Shikimate kinase is an enzyme of the pathway that supplies aromatic amino acids, and the version targeted here comes from Candidatus Portiera aleyrodidarum. The site spans several helices and their neighboring loops, mixing aromatic and aliphatic side chains with charged ones. All structures and binding effects described here are model predictions, not experimental findings.

Target sequence: MLYKNIILIGPMLSGKSTIGKNLSKIFNCNFYDIDNEIEKICGCKIYEIFLLEGEKSFRKRENKIIKDFYKKNGVIISTGGGSIIKFKNRKLLKNNNILIYLYTSVSYQIKRLDKIFNNRPLLKCYNYKKKLNKIFKIREPIYHYIADIIINTEKKIELIIKEIKKRIKFIENN

The starting design was a 74-residue helical minibinder: MSKKTLKKKVKIMFNLLAKFVGSKEEEKEYRELIKKYKKNGYSKKALVKVLREIKSKRLKKAMHILMQLFFVDV

Predicted structure:
């Protein structure tokens, strides 16, 4: 049903995996989470790679798997939040794909994180808000620049999916 | 990453996980995880070993999120 791949980009807790799975059912196609694919090939969790081998090793593996996946046709792909930092990755992801930036504010990321931990504000004593703001400042201009569609995710998933469907139809008809 | 930075991050993560613990079974598991991490010398490998041994799905999910926050450039 899709001609192009749909690439979901955006920060942690933007709902990339949940939204991607929903879209794959609607378009009757496969969904791939690049981070999960890296874990499958390595036989370990991403944080184990970061912890034991460092970020540079992870980014090499990330670039390699993106090279394998960008050539697919008519699938939905979720990429890690930092995947767009390297120009090589941006070039591959933009090549004949529909990029959807799932916008999520730092305040909303913190709200979602608190909800996962039973509404406990776990990050007050670890200045994580400052870290998320720094990441946002660096990455948001890149997400914004490369995206074909920008979706605010600070609403119910049903509304998010409805908006994405409408905007994909518009792109495909124009 | 320095050994000092690793110790600081792991201490904070376990303190946060302690606030998440909700049952006597989880509390017992949490204490055993800390003991095992300590017994294995506070190393990166010790941390990976302890994380892989978490049995509670709820604690495992929480700890995976904390590891992503503290050690993965999100």
């Amino acid at each position: 049903m899709l001609y192009k791949n749909i690439i979901l980009i955006g920060p942690m807790l933007s709902g990339k995996s949940t939204i991607g799975k929903n879209l794959s059912k609607i378009f009757n196609c496969n969904f791939y989470d690049i981070d999960n694919e890296i874990e499958k090939i390595c036989g370990c969790k991403i944080y184990e790679i970061f912890l034991l081998e460092g970020e540079k090793s992870f980014r090499k593996r990330e670039n390699k798997i993106i090279k394998d996946f960008y050539k697919k046709n008519g699938v939905i792909i979720s990429t890690g939040g930092g995947s767009i930092i390297k120009f090589k990755n941006r070039k591959l992801l933009k090549n004949n794909n529909i990029l959807i930036y799932l916008y999520t504010s730092v305040s909303y990321q913190i709200k979602r994180l608190d909800k996962i931990f039973n509404n406990r504000p776990l990050l007050k004593c670890y200045n994580y808000k400052k870290k998320l703001n720094k990441i946002f400042k660096i990455r948001e201009p890149i997400y914004h620049y490369i995206a074909d569609i920008i979706i605010n995710t600070e609403k119910k998933i049903e509304l998010i999916i409805k908006e994405i469907k409408k905007r994909i139809k518009f792109i495909e008809n124009n | 990453m320095s050994k000092k930075t690793l110790k600081k991050k792991v201490k904070i993560m376990f303190n946060l996980l302690a606030k998440f613990v909700g049952s006597k079974e989880e509390e017992k598991e949490y204490r055993e995880l800390i003991k095992k991490y300590k017994k294995n010398g506070y190393s990166k490998k010790a941390l990976v070993k302890v994380l892989r041994e978490i049995k509670s799905k709820r604690l495992k999910k929480a700890m995976h999120i904390l590891m992503q926050l503290f050690f993965v450039d999100v």

The first variant changed binder Asp73 to Leu and Val74 to His. Asp73 had formed a salt bridge with target Arg139 but sat near the like-charged Glu55, while Val74's backbone hydrogen-bonded to Arg139. Predicted affinity was higher, and this variant became the parent sequence. Leu73 packed against target Ile135, and His74 only grazed Ile135 and Arg139. Removing charge repulsion and adding hydrophobic contact may have outweighed the lost polar bonds.

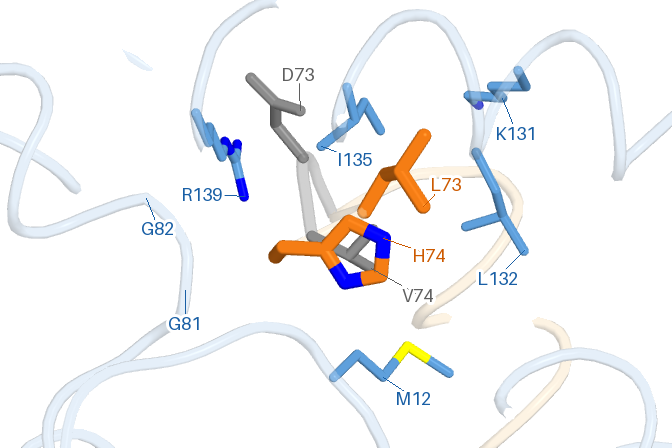
Asp73 to Leu and Val74 to His near target Ile135 and Arg139, with old side chains gray, new ones orange and target residues blue. These views use one predicted model apiece and draw its polar contacts as dashes; the text follows the consensus of the predictions, so the two can differ.

Next came Lys19 to Thr and Leu69 to Phe. Lys19 had contacted target Arg120 and Leu122. Leu69 had nestled among target Met12, Leu113 and Tyr128, its backbone hydrogen-bonding to Tyr128 and Lys131. The variant scored below the parent sequence. Thr19 rested on Arg120, while Phe69 lay against Tyr126 and Tyr128 without leucine's other contacts, suggesting that the ring fitted the recess poorly.

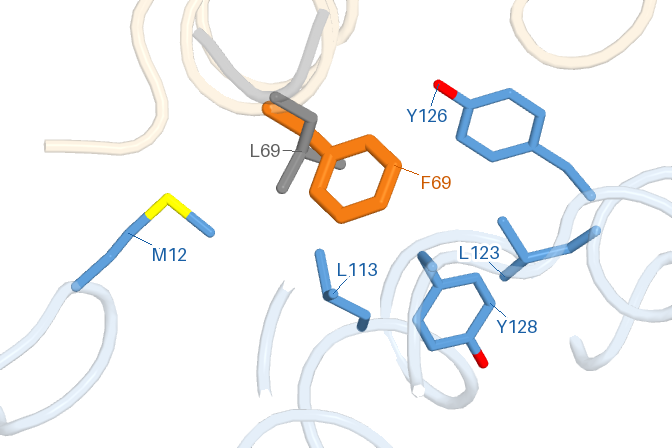
Leu69 to Phe among target Met12, Leu113, Tyr126 and Tyr128.

Leu16 to Ile was paired with Leu73 to Gln, at positions touching target Leu122 and Ile135, respectively. These substitutions were predicted to be tolerated, with no clear gain, so the parent sequence stayed. Both contacts survived, with Ile16 also reaching target Leu123 and Cys125, and Gln73 reaching Met12. Position 73 apparently did not need a strictly hydrophobic side chain.

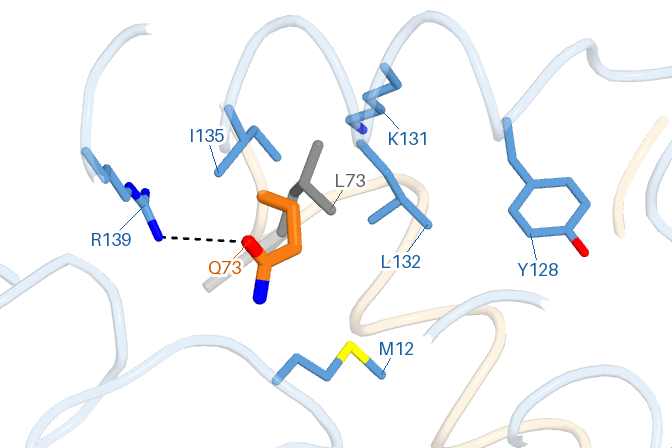
Leu73 to Gln beside target Met12 and Ile135.

Another variant combined Met1 to Arg, Phe20 to Met, Val48 to Ala and Leu69 to Phe. Met1 had brushed target Leu51, Phe20 had met target Phe117, Val48 had lain against target Glu48 and Leu52, and Leu69 had filled its recess. Predicted affinity was far lower. No reliable binding arrangement emerged, perhaps because several packing sites were disturbed at once.

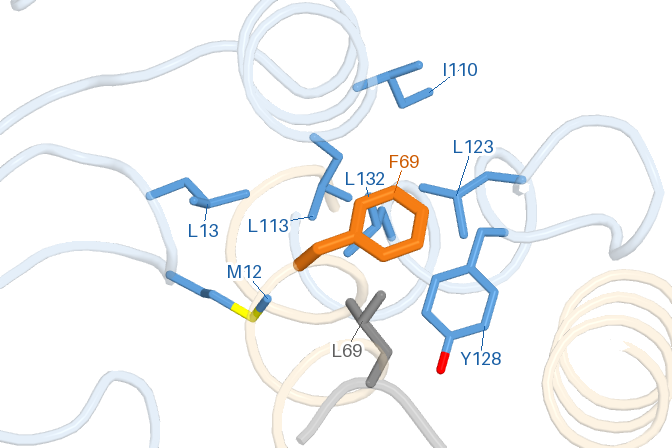
Leu69 to Phe, overlaid on the earlier design's pose near target Met12, Leu113 and Tyr128.

Met67 to Tyr and Leu73 to Tyr replaced side chains resting on target Tyr47 and Ile135. The pair badly underperformed the parent sequence in silico. Tyr67 added contact with target Leu51, and Tyr73 hydrogen-bonded to target Gln109 and the backbone of Met12. However, binder Val72 left target Ile46 and Tyr47, and Leu69 lost a backbone hydrogen bond. The bulky rings may have made their contacts by displacing their neighbors.

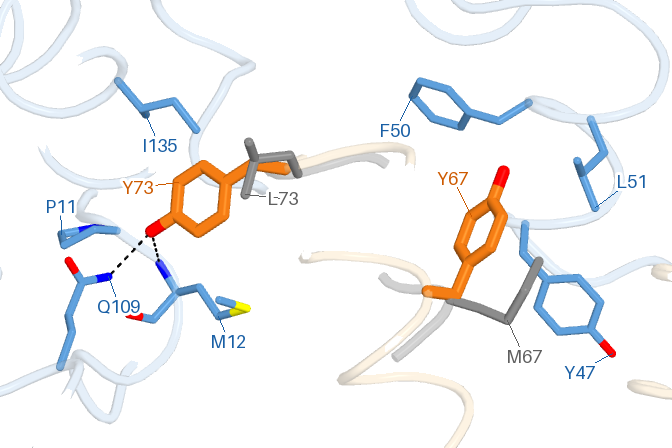
Met67 to Tyr and Leu73 to Tyr with target Met12, Tyr47, Leu51, Gln109 and Ile135.

Leu6 to Gly, Leu47 to Pro, Leu66 to Phe and Leu69 to Ser were then introduced together. Leu6 had skimmed target Leu51 and Leu47 had packed against it, while Leu66 touched target Phe117 and Leu69 occupied the recess. The set was predicted to be severely damaging. Phe66 shifted to target Tyr126, and Ser69 retained only target Met12. Besides this lost packing, glycine and proline probably destabilized their helices.

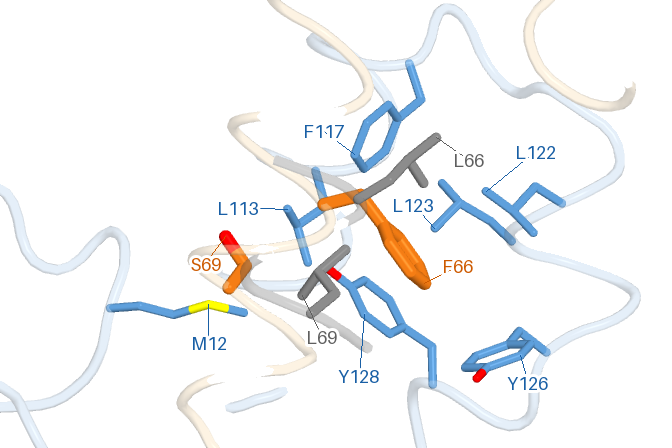
Leu66 to Phe and Leu69 to Ser near target Met12, Leu113, Phe117 and Tyr126.

Met1 to Asp and Leu47 to Val altered two binder residues that met target Leu51, the former only faintly. This variant scored far below the parent sequence and could not be placed on the target with confidence. Valine is shorter than leucine and less suited to helices, but the contacts alone did not explain so large a drop.

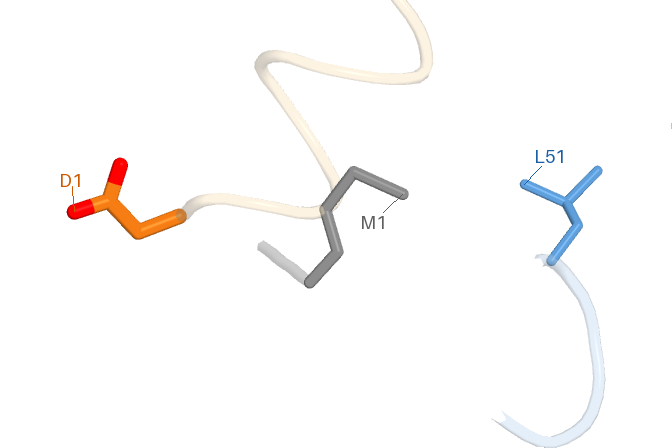
Met1 to Asp beside target Leu51, overlaid on the earlier design's pose.

His64, which leaned on target Tyr47, was changed to Phe, alongside Leu69 to Asp in the recess. Predicted affinity fell sharply. Phe64 kept the Tyr47 contact, and Asp69 formed a salt bridge with target Lys131 and a hydrogen bond with Tyr126, but left Met12 and Leu113. Binder Ile12, Leu16 and Leu66 also lost packing. The new polar bonds seemed a poor substitute for buried hydrophobic surface.

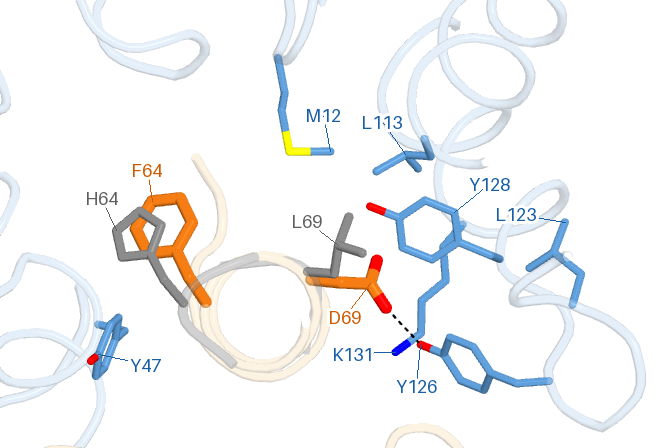
His64 to Phe and Leu69 to Asp with target Tyr47, Tyr126, Tyr128 and Lys131.

The next variant carried Lys19 to Thr, Leu51 to Thr, His64 to Asp and Gln68 to His. Lys19 had contacted target Arg120 and Leu122, while the other three met target Tyr47, Gln68 only lightly. The combination was predicted to be advantageous and became the parent sequence. Asp64 hydrogen-bonded to Tyr47, Thr51 still packed against it, His68 made glancing contacts and Thr19 had no steady partner. Accepting a hydrogen bond from tyrosine is a plausible benefit, although no substitution was isolated. Thr19's presence here also made Phe69 the likelier problem in their earlier pairing.

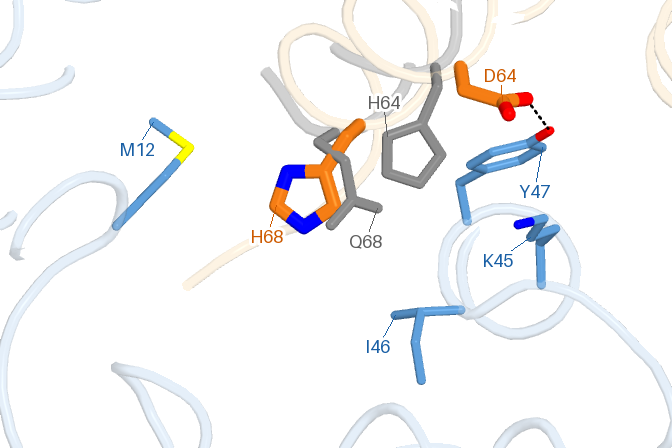
His64 to Asp and Gln68 to His near target Lys45, Ile46 and Tyr47.

Asp64 to Phe and His74 to Asp followed. Asp64 had supplied the bond to target Tyr47, and His74 had hovered by target Arg59, Ile135 and Arg139. Predicted affinity was lower. Phe64 packed on Tyr47 without hydrogen bonding, while Asp74 formed a salt bridge with target Lys131. A salt bridge at a flexible chain end may have been worth less than the bond surrendered.

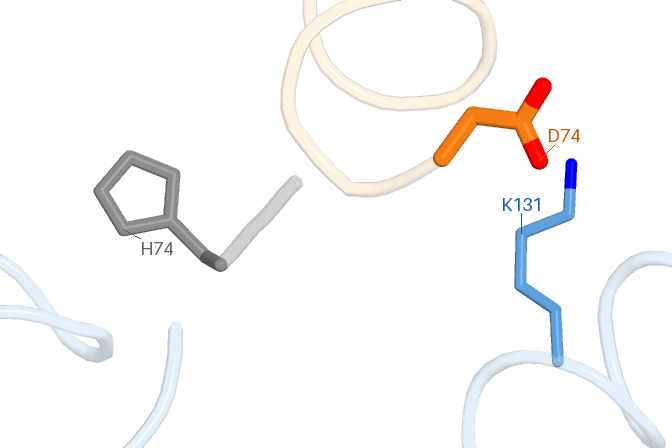
His74 to Asp beside target Lys131, with the old binder overlaid on the new pose.

Ile12 to Ser, Phe70 to Val, Phe71 to Ser and His74 to Asn were tested as a group. Ile12 and Phe70 had both pressed on target Tyr126, Phe71 had covered target Leu51, and His74 was loosely engaged. The variant underperformed in silico. Ser12 and Val70 scarcely reached Tyr126, and binder Val72 lost target Ile46. Ser71 touched target Tyr47 and Leu51, and Asn74 hydrogen-bonded to Lys131, but these contacts apparently could not offset the thinner packing.

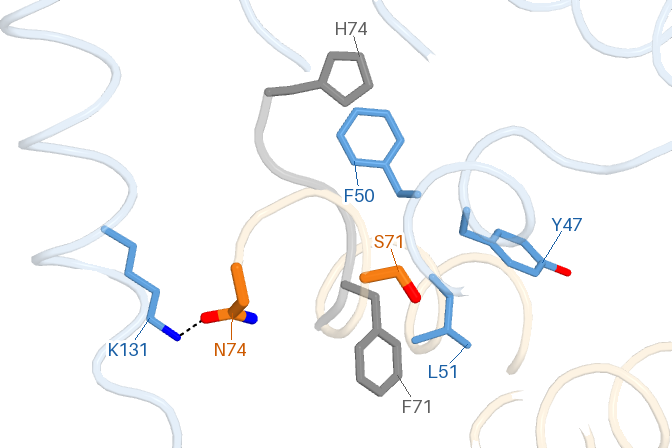
Phe71 to Ser and His74 to Asn near target Tyr47, Leu51 and Lys131, with the old binder overlaid on the new pose.

Ile65 to Asp and Met67 to Leu changed residues lying against target Phe117 and Tyr47, respectively. The variant scored about level with the parent sequence, which was retained. Both new side chains kept those partners, and small packing gains and losses elsewhere may have balanced. Position 65 was perhaps exposed enough to accommodate a charge.

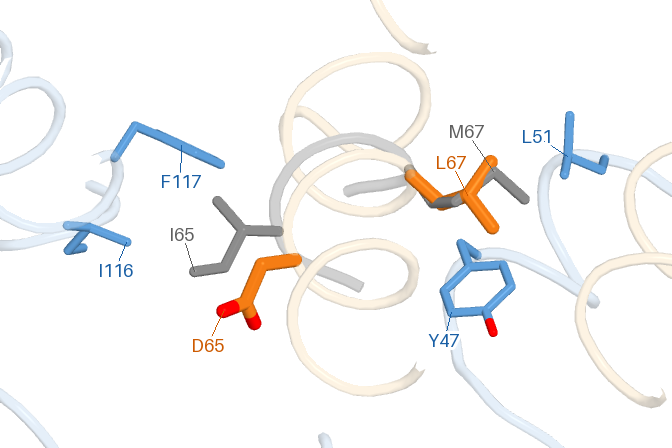
Ile65 to Asp and Met67 to Leu with target Tyr47 and Phe117.

Another set comprised Phe20 to Ile, Lys60 to Gln, Asp64 to Glu and Phe70 to Asp. Phe20 and Phe70 had packed on target Phe117 and Tyr126, while Lys60 grazed target Tyr47 and Asp64 bonded to it. Predicted affinity was essentially unchanged, and the set was not kept. Ile20 held Phe117, and Glu64 preserved the Tyr47 bond while adding a salt bridge to target Lys45. Asp70 hydrogen-bonded to target Tyr128, possibly compensating for its missing ring.

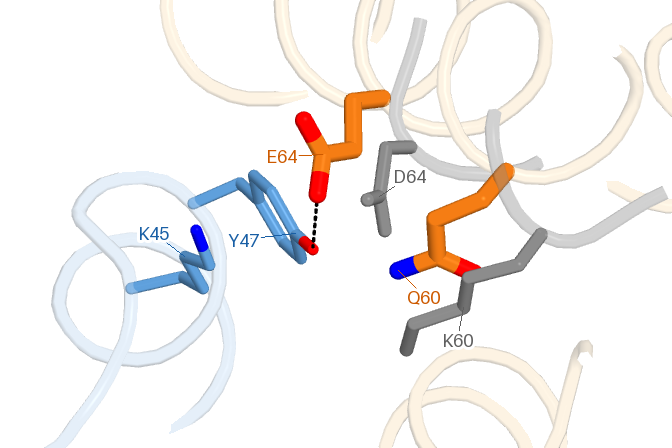
Lys60 to Gln and Asp64 to Glu beside target Lys45 and Tyr47.

Binder Lys45 to Phe was combined with Asp64 to Phe, Leu69 to Ile and Phe71 to Leu. Lys45 had brushed target Leu52, Asp64 had bonded to target Tyr47, Leu69 had sat in its recess and Phe71 had covered target Leu51. These substitutions were predicted to be very damaging. Phe45 packed on Leu52 and Leu71 kept Leu51, but Phe64 lacked the hydrogen bond and Ile69 exchanged target Met12 for Phe117. Side-chain shape at 69 may therefore matter as well as hydrophobicity.

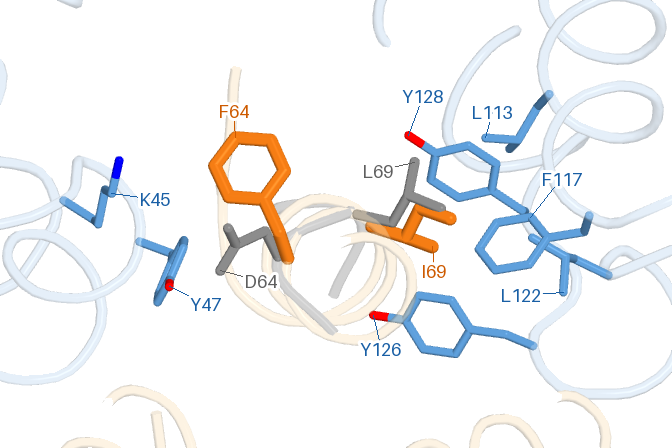
Asp64 to Phe and Leu69 to Ile with target Tyr47, Leu113, Phe117 and Tyr128.

Phe20 to Gly and Lys45 to Ser shortened binder residues that had packed on target Phe117 and brushed target Leu52, respectively. The variant scored far below the parent sequence, with no dependable docked structure. Glycine probably both removed the Phe117 contact and loosened the first helix, though Ser45 may have contributed.

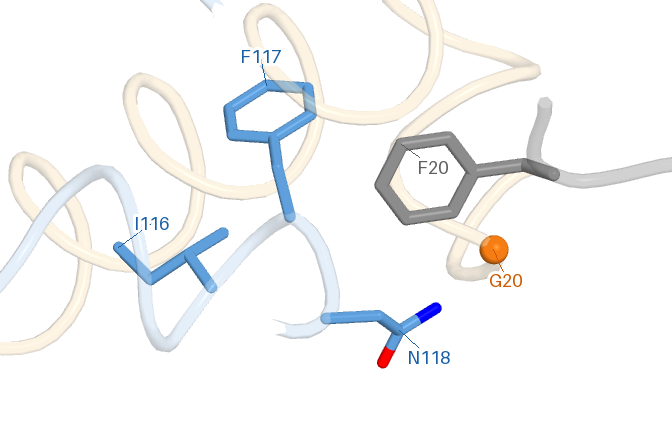
Phe20 to Gly near target Ile116 and Phe117, overlaid on the earlier design's pose.

The best design overall carried Lys19 to Thr, Leu51 to Thr, His64 to Asp, Gln68 to His, Asp73 to Leu and Val74 to His. It far outperformed the starting design in silico and had a confidently predicted interface.

Its sequence: MSKKTLKKKVKIMFNLLATFVGSKEEEKEYRELIKKYKKNGYSKKALVKVTREIKSKRLKKAMDILMHLFFVLH

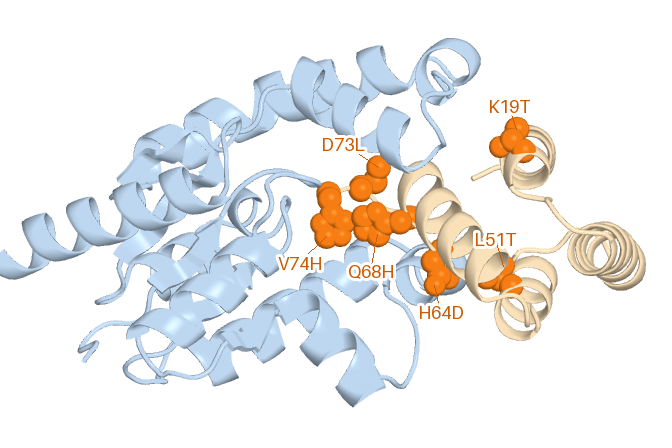
The final complex, with the target pale blue, the binder pale orange and side chains that differ from the start shown as orange spheres.

For this target, the predictions favor broad hydrophobic coverage with a few well-placed polar groups. Leucine suits binder position 69, among target Met12, Leu113 and Tyr128: every variant replacing it fared worse, although each carried other substitutions. Target Phe117 appears to want a substantial hydrophobic partner such as Phe or Ile at binder position 20, supported by Leu66, while binder Ile12 and Leu16 cover target Tyr126 and Leu122. Across the site, binder Phe71 and Val72 cover target Leu51 and the Ile46, Tyr47 and Phe50 patch, and binder Arg52 pairs with target Glu48.

The predictions also favor Asp or Glu at binder position 64, hydrogen-bonding to target Tyr47, and a medium-sized uncharged residue such as Leu or Gln at 73, against target Ile135. They argue against Phe at 64, paired tyrosines at 67 and 73, glycine or proline within the helices, and giving up hydrophobic packing to reach target Lys131.